Fitting a minibinder to a class II aldolase/adducin domain

A protein surface that mixes hydrophobic side chains with charges of both signs poses a double problem. A binder has to shield the greasy parts from water while leaving each nearby charge either solvated or paired with a suitable partner. The site here, on a class II aldolase/adducin N-terminal domain-containing protein from Thermoplasmata, was of this kind, and the binder was a helical miniprotein of 63 residues. All structures and binding outcomes described here were computed rather than measured.

Target sequence: MEGFGLQFFQLSKDKVRPPVILEVIQLGREVADKTGIVSVRYGKRMVSTAFPMPLNKLTEDVFVEVVDYDPVKNTLMFIGEPQPSALLAVHLLLLRVREDINLIVHLHKVEENTVDPLKRAKEIFSSVKGEGYVFKNKEESLFFGKGFADTVERLKEEM

Starting binder: SVREAAQAFLRRYKGYFSAPPEQFEAMLEYIRNMEDEEDLQFTFLVLRQQVAEQKRRRRLARQ

Structure prediction before any mutation:
């Protein structure tokens, strides 16, 4: 029997319009032509760009609102038109276990369409020892932030 | 053991997960076959956070 892969459940195609998306777009314009995803805590939900793309080219129509991720069903529930990356499940798990973090900037050139969100989130969480703000390997960089200002400062330090 | 604790927790708080029985049993099997102790600890942490969030939602719905 094949395993239960990550599933995506689109709750609606409503456009995502919270004011925070304008701050994400501005952050993207401050970080050169890096390719990645930006995820922001939004109450108990998460507002995120849907897939890896040049962050200086973000527009309002690439956002989704992640309503929930159910680790037993392995299902990401979202609002918005774009297809979410599997990395959004990883980001939501990280926000849940890191209550001090409100922002994730994940620089990654390729989509990870087949990911085990629990193992991937554990890898990142363990690598930063449950309290760090930067995860890096040869293929990606992930930056945690408490807000936009500290995150932009941390990104600029990496040039 | 952390494995036994995680499975017992999942069974005790089954009502806080909306998964069909098949997916619930698949999660128990996933935990049974998990060999890395740190993966077990992280999985248990995530399950606890999920239940904590569902408890919070139910509390707010009663206000």
């Amino acid at each position: 029997m094949e395993g239960f892969g990550l599933q995506f459940f689109q709750l609606s195609k409503d456009k995502v319009r919270p004011p925070v998306i304008l701050e994400v777009i501005q952050l993207g314009r401050e970080v050169a032509d890096k390719t990645g995803i930006v995820s922001v805590r939004y109450g108990k939900r998460m507002v995120s760009t849907a897939f890896p793309m040049p962050l200086n080219k973000l527009t309002e129509d690439v956002f989704v609102e992640v309503v929930d991720y159910d680790p037993v069903k392995n299902t990401l529930m979202f609002i918005g038109e774009p297809q979410p990356s599997a990395l959004l499940a990883v980001h939501l798990l990280l926000l849940r276990v890191r209550e001090d973090i409100n922002l994730i900037v994940h620089l990654h050139k390729v989509e990870e369409n087949t990911v085990d969100p629990l193992k991937r989130a554990k890898e990142i969480f363990s690598s930063v020892k449950g309290e760090g703000y930067v995860f890096k390997n040869k293929e990606e960089s992930l930056f945690f932030g408490k807000g936009f200002a500290d995150t932009v400062e941390r990104l600029k330090e990496e040039m | 053991s952390v494995r036994e604790a995680a499975q017992a927790f999942l069974r005790r708080y089954k009502g806080y997960f909306s998964a069909p029985p098949e997916q619930f049993e698949a999660m128990l099997e996933y935990i049974r076959n998990m060999e890395d102790e740190e993966d077990l600890q992280f999985t248990f942490l995530v399950l606890r956070q999920q239940v904590a969030e569902q408890k919070r939602r139910r509390r707010l719905a009663r206000q």

In the starting model, the binder's third helix laid Phe42, Leu45 and Val46 against a patch that included target Leu93, Val97, Leu118 and Phe125. Binder Phe17, Ala19 and Met27 gathered around Val72 in a target loop, and salt bridges reached target Lys44, Asp68 and Lys122. Each step made one mutation in the reference, meaning the best design so far, and was judged against it.

The first step was Q23E, in the binder's second helix. In models of the complex, this variant bound about as favorably as the reference. Gln23 had rested against target Phe4 and Lys73, whereas Glu23 only grazed target Val72 and Lys73. An acid near a lysine can look attractive, but no salt bridge formed, and the mutation was not kept.

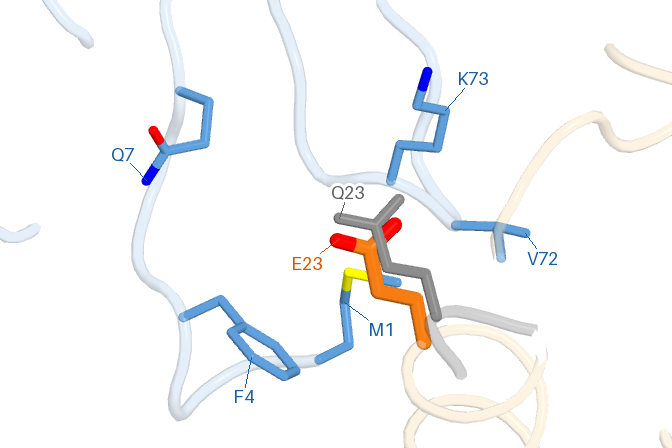
Q23E beside target Phe4, Val72 and Lys73, with the old side chain in gray, the new one in orange and target residues in blue. The close-ups each come from a single predicted structure, whose polar contacts are dashed; the text follows the consensus of the predictions, so the two can differ.

Next came L47W, in the third helix, and predicted affinity for the target worsened. Leu47 had made only glancing contact with target Val72, and the tryptophan variant could not be placed with confidence. The large indole may have lacked room, since a lightly engaged residue does not always have empty space beside it. Leucine stayed.

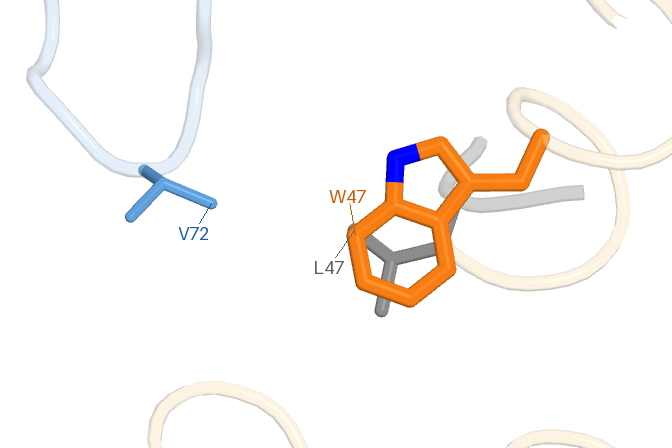
L47W shown with target Val72.

With E38Y, also in the third helix, the modelled complex appeared less stable than the reference. Glu38 had formed a salt bridge with Lys122 on a target helix. Tyrosine replaced the negative charge with a bulky neutral ring, but no reliable pose emerged to show which change mattered. The mutation was dropped.

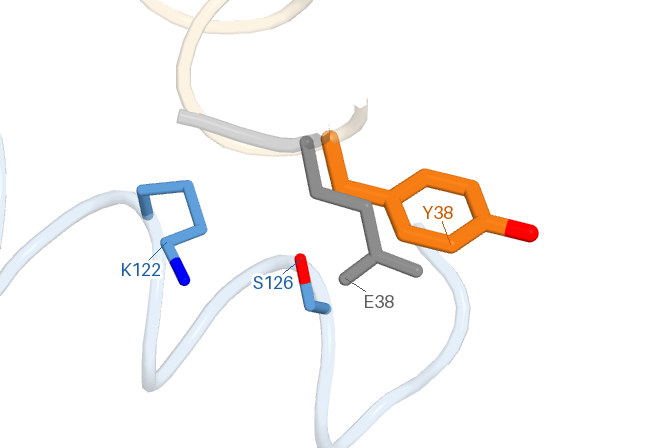
E38Y shown with target Lys122 and Ser126.

The mutation D36N, in the loop before the third helix, preserved predicted binding. Aspartate and asparagine alike only brushed target Lys122, so this charge seemed to contribute little in the starting design. The reference was unchanged.

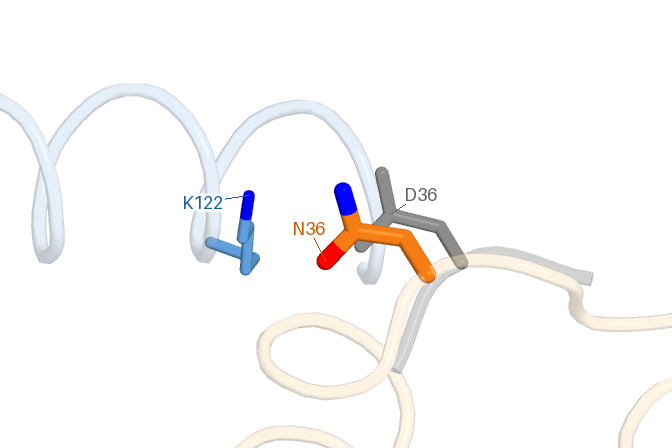
D36N beside target Lys122.

E38W was predicted to make the binder stick to the target less tightly. Trp38 gave up the salt bridge to target Lys122 and leaned on target Phe125 and Ser126, while binder Arg57 gained a hydrogen bond to the backbone of target Val67. These new contacts apparently did not make up for putting a large ring where an acid had been, and Glu38 was retained.

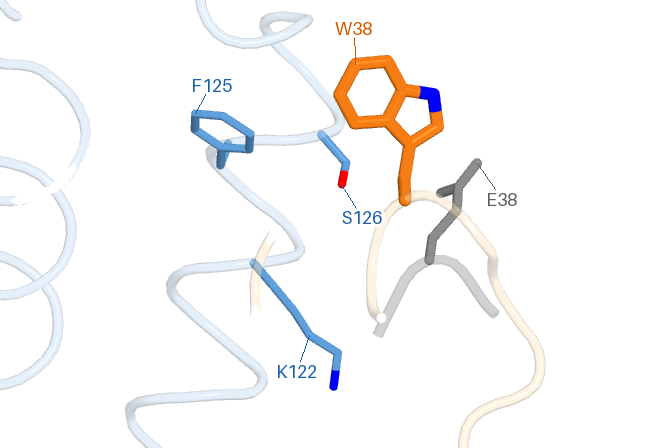
E38W with target Lys122, Phe125 and Ser126.

When F42Y was modelled, the variant bound far less favorably than the reference. Phe42, on the third helix, had nestled among target Val97, Ala121, Lys122 and Phe125, and the tyrosine variant had no dependable pose. Tyrosine adds only a hydroxyl, which suggests a snug hydrophobic pocket with neither room nor a polar partner for that group. Phenylalanine stayed.

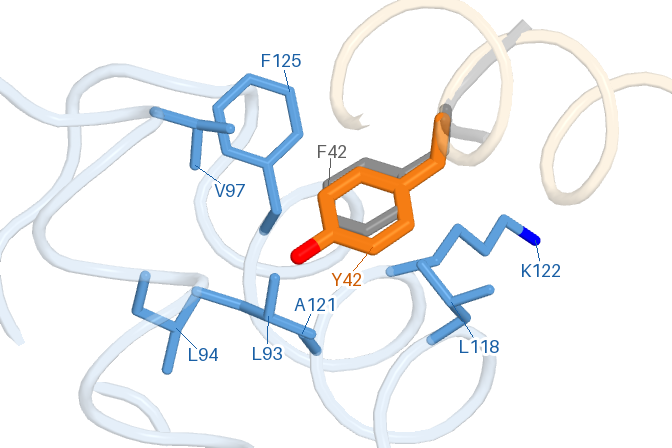
F42Y laid onto the earlier design's pose, among target Leu93, Val97, Leu118, Ala121, Lys122 and Phe125.

The next step was Q50H, farther along the third helix, and predicted affinity improved greatly. Gln50 had touched target Pro71 and hydrogen-bonded to target Arg96. His50 gave up that bond and lay against both Pro71 and Asp70, where a target strand runs into a loop. Elsewhere, binder Asp36 gained a salt bridge to target Lys122, binder Gln54 a hydrogen bond to target Asp68, and binder Arg57 a hydrogen bond to the backbone of target Val67. A flat ring probably suited this surface better than a flexible amide and may have helped the whole helix settle. The Q50H variant became the reference.

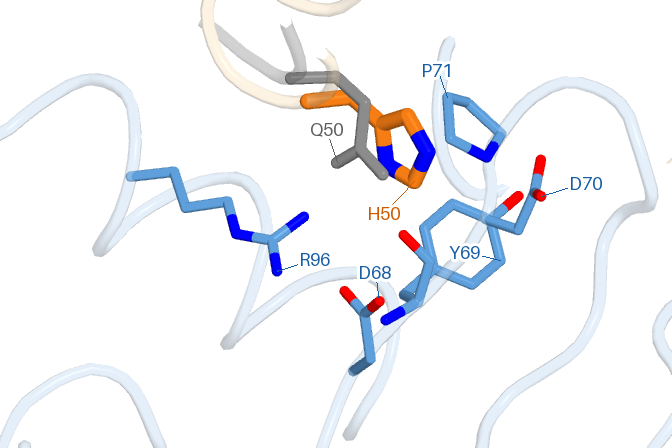
Q50H with target Asp68, Tyr69, Asp70, Pro71 and Arg96.

Carrying E38R, the computed complex appeared less stable than this new reference. Arg38 scarcely reached target Lys122, and the salt bridges to that lysine from binder positions 38 and 36 both disappeared. Placing a long, positive side chain near another positive charge was a likely cause. The mutation was set aside.

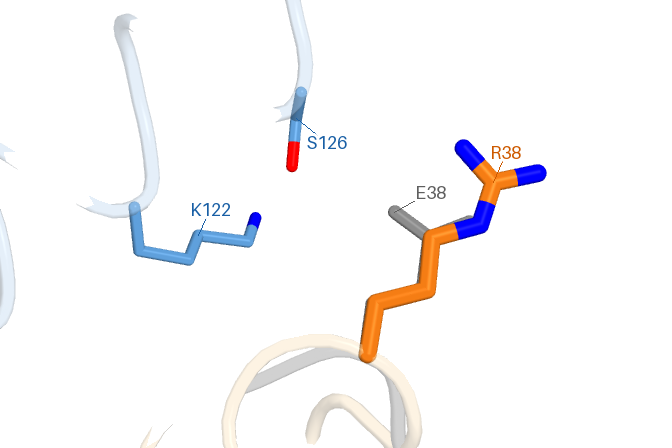
E38R near target Lys122 and Ser126.

In the E38D mutant, predicted binding was preserved. The shorter Asp38 made only marginal contact with target Lys122, and binder Asp36 lost its bridge too, while binder Gln23 gained a hydrogen bond to the backbone of target Lys73. Arginine had cost the same bridges and fared worse, so the bridges alone could not explain this position. A modestly sized acid near the lysine may have been enough, or the new hydrogen bond may have compensated. The reference kept Glu38.

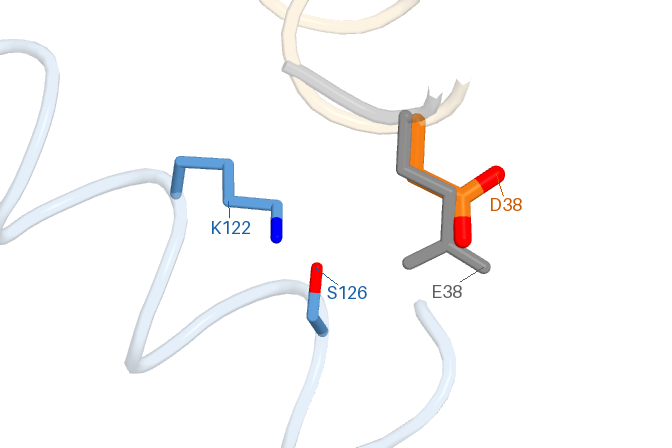
E38D near target Lys122 and Ser126.

A19L, in the loop before the second helix, was predicted to make the binder hold the target far less tightly. Ala19 had sat against target Val72 and Lys73, and the leucine variant gave no trustworthy arrangement. The two loops plausibly approached so closely that a methyl group fitted where a larger, branched side chain could not. Alanine was retained.

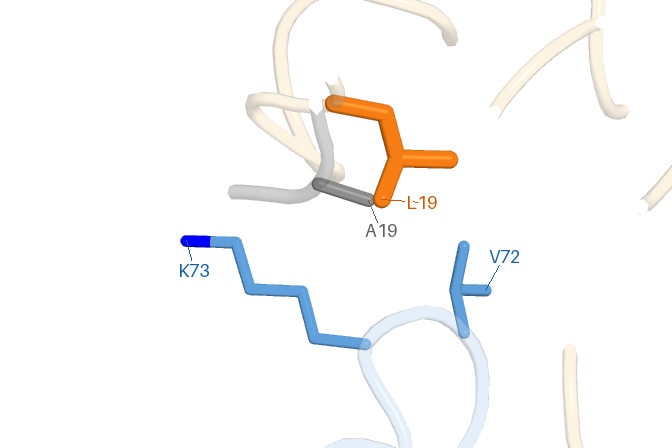
A19L with target Val72 and Lys73.

In models of the complex, the F42I variant bound far less favorably than the reference and was discarded. Its placement was too uncertain to read contacts from. Isoleucine is hydrophobic, but it is shorter than phenylalanine and branches near the backbone, so it probably could not fill the space the ring had occupied between target Val97 and Phe125.

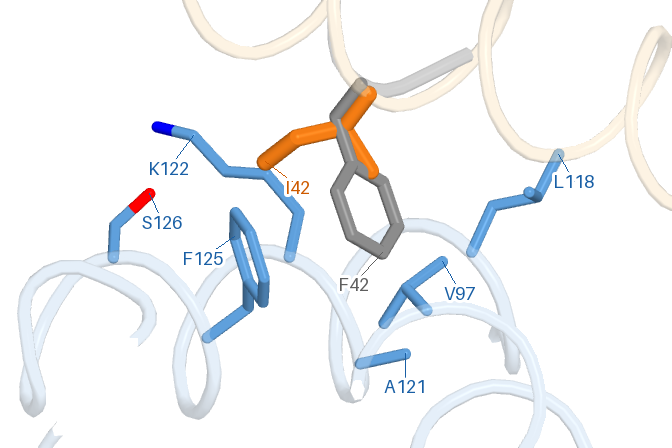
F42I laid onto the earlier design's pose, with target Val97, Leu118, Ala121, Lys122 and Phe125.

F42V followed, and predicted affinity worsened sharply. Again the complex could not be modelled with confidence. Valine offers even less surface to replace the ring's contacts with target Val97, Ala121, Lys122 and Phe125. Together with tyrosine and isoleucine, it suggested that this pocket depended on both the shape and the nonpolar character of phenylalanine, which remained in place.

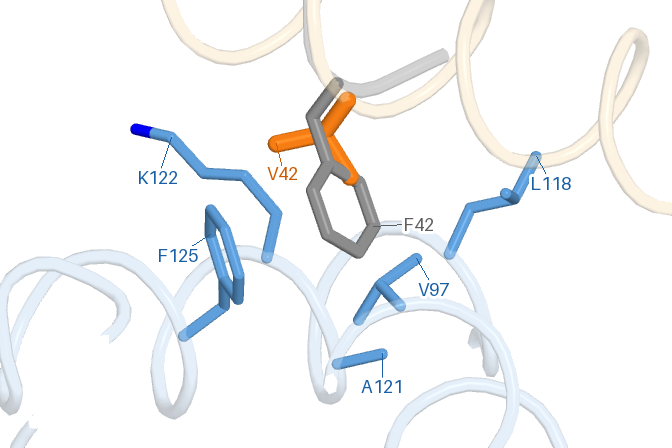
F42V laid onto the earlier design's pose, with target Val97, Leu118, Ala121, Lys122 and Phe125.

With H50Y, the modelled complex appeared more stable than the reference. His50 had covered target Asp70 and Pro71. Tyr50 kept those contacts, extended along the target strand to Asp68 and Tyr69, and formed a hydrogen bond to Asp70, although binder Gln23 lost its contact with target Lys73. A larger ring bearing a hydrogen-bond donor seemed well matched to this acidic stretch, in contrast to the hydrophobic surroundings of binder position 42. Tyr50 was carried forward in the new reference.

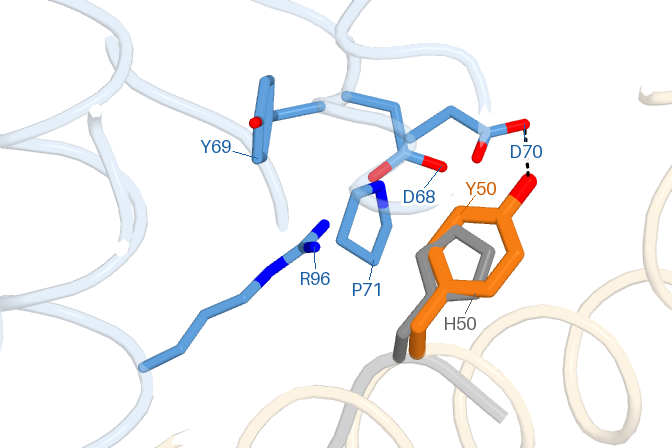
H50Y with target Asp68, Tyr69, Asp70, Pro71 and Arg96.

The mutation Y30R, in the second helix, enhanced predicted binding. In the reference, Tyr30 had lain against target Met1 and Lys119 and hydrogen-bonded to Asp116 in a target loop. Arg30 instead formed a salt bridge with that aspartate and rested on target Leu118, while binder Gln49 lost a hydrogen bond to the backbone of target Arg96. Arginine combines a positive tip with a hydrocarbon stem, which probably suited a spot where an acid adjoined a leucine. This variant, with Arg30 and Tyr50, became the reference.

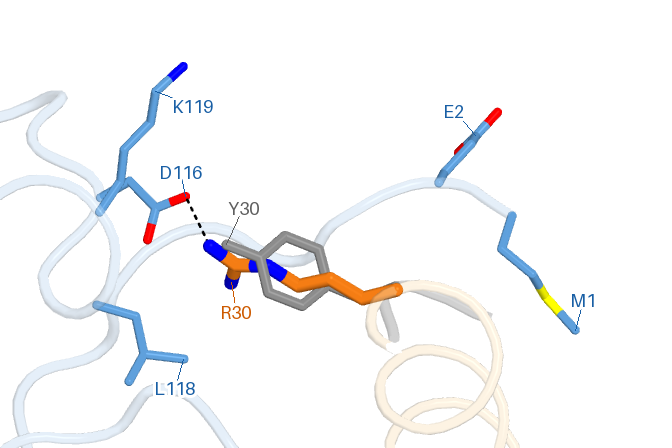
Y30R with target Met1, Asp116, Leu118 and Lys119.

Y50H, which restored histidine, was predicted to make the binder stick less tightly. His50 touched target Asp70 and Pro71 and hydrogen-bonded to the backbone of target Tyr69, but it lacked tyrosine's reach to Asp68 and its hydrogen bond to Asp70. Contacts gained between binder Glu22 and target Phe4, and between binder Gln23 and target Lys73, did not appear to offset this. The preference for tyrosine thus held with Arg30 present, and Tyr50 stayed.

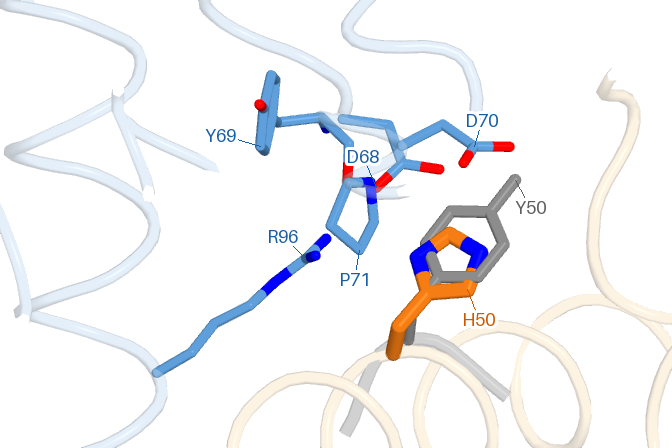
Y50H with target Asp68, Tyr69, Asp70, Pro71 and Arg96.

Modelled with M27F in its second helix, the binder bound about as favorably as the reference. Met27 had contacted target Val72, and Phe27 reached target Pro71 and Leu118 as well. The contacts did not explain why this wider footprint brought no gain, and methionine was kept.

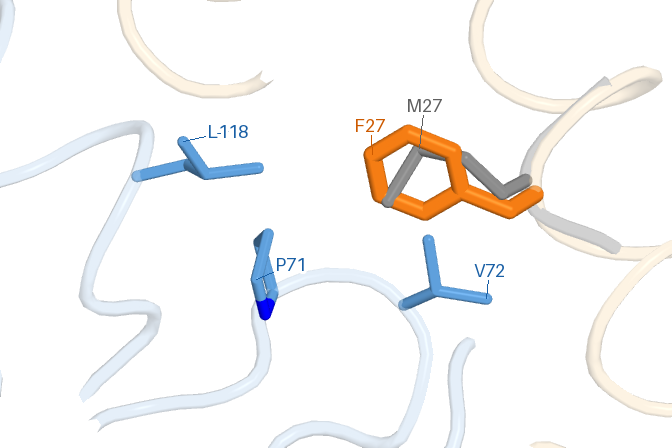
M27F with target Pro71, Val72 and Leu118.

The best design overall was therefore Y30R + Q50Y relative to the start. It was predicted to bind far better than the starting binder, and its interface was modelled with confidence.

Final binder: SVREAAQAFLRRYKGYFSAPPEQFEAMLERIRNMEDEEDLQFTFLVLRQYVAEQKRRRRLARQ

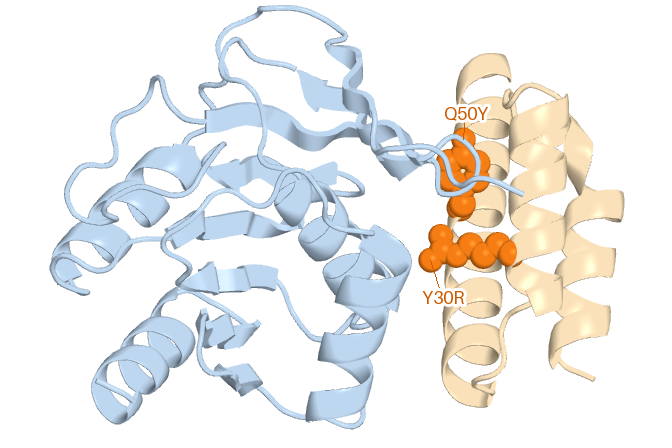
The whole final complex, with the target in pale blue, the binder in pale orange and the side chains changed by Y30R + Q50Y as orange spheres.

For this target, the predictions favored a closely fitted hydrophobic center. Binder Phe42 sat among target Val97, Ala121, Lys122 and Phe125, supported by binder Leu45 and Val46, which were not varied, and the small Ala19 lay against the target loop at Val72 and Lys73. At binder position 50 they favored a ring along target Asp68 to Pro71, with tyrosine ahead of histidine and histidine well ahead of glutamine. Around this center they favored complementary charges: arginine at binder position 30 facing target Asp116, and either acid at binder position 38 near target Lys122.

Binder positions 23, 27 and 36 tolerated the mutations tried. The predictions argued most strongly against replacing Phe42 with tyrosine or a smaller branched residue and against enlarging Ala19 to leucine. They also disfavored tryptophan at position 47 and an aromatic or positive side chain at position 38. Added bulk was favored where its shape and polar groups both matched the target, and extra contact alone was no assurance of better predicted binding.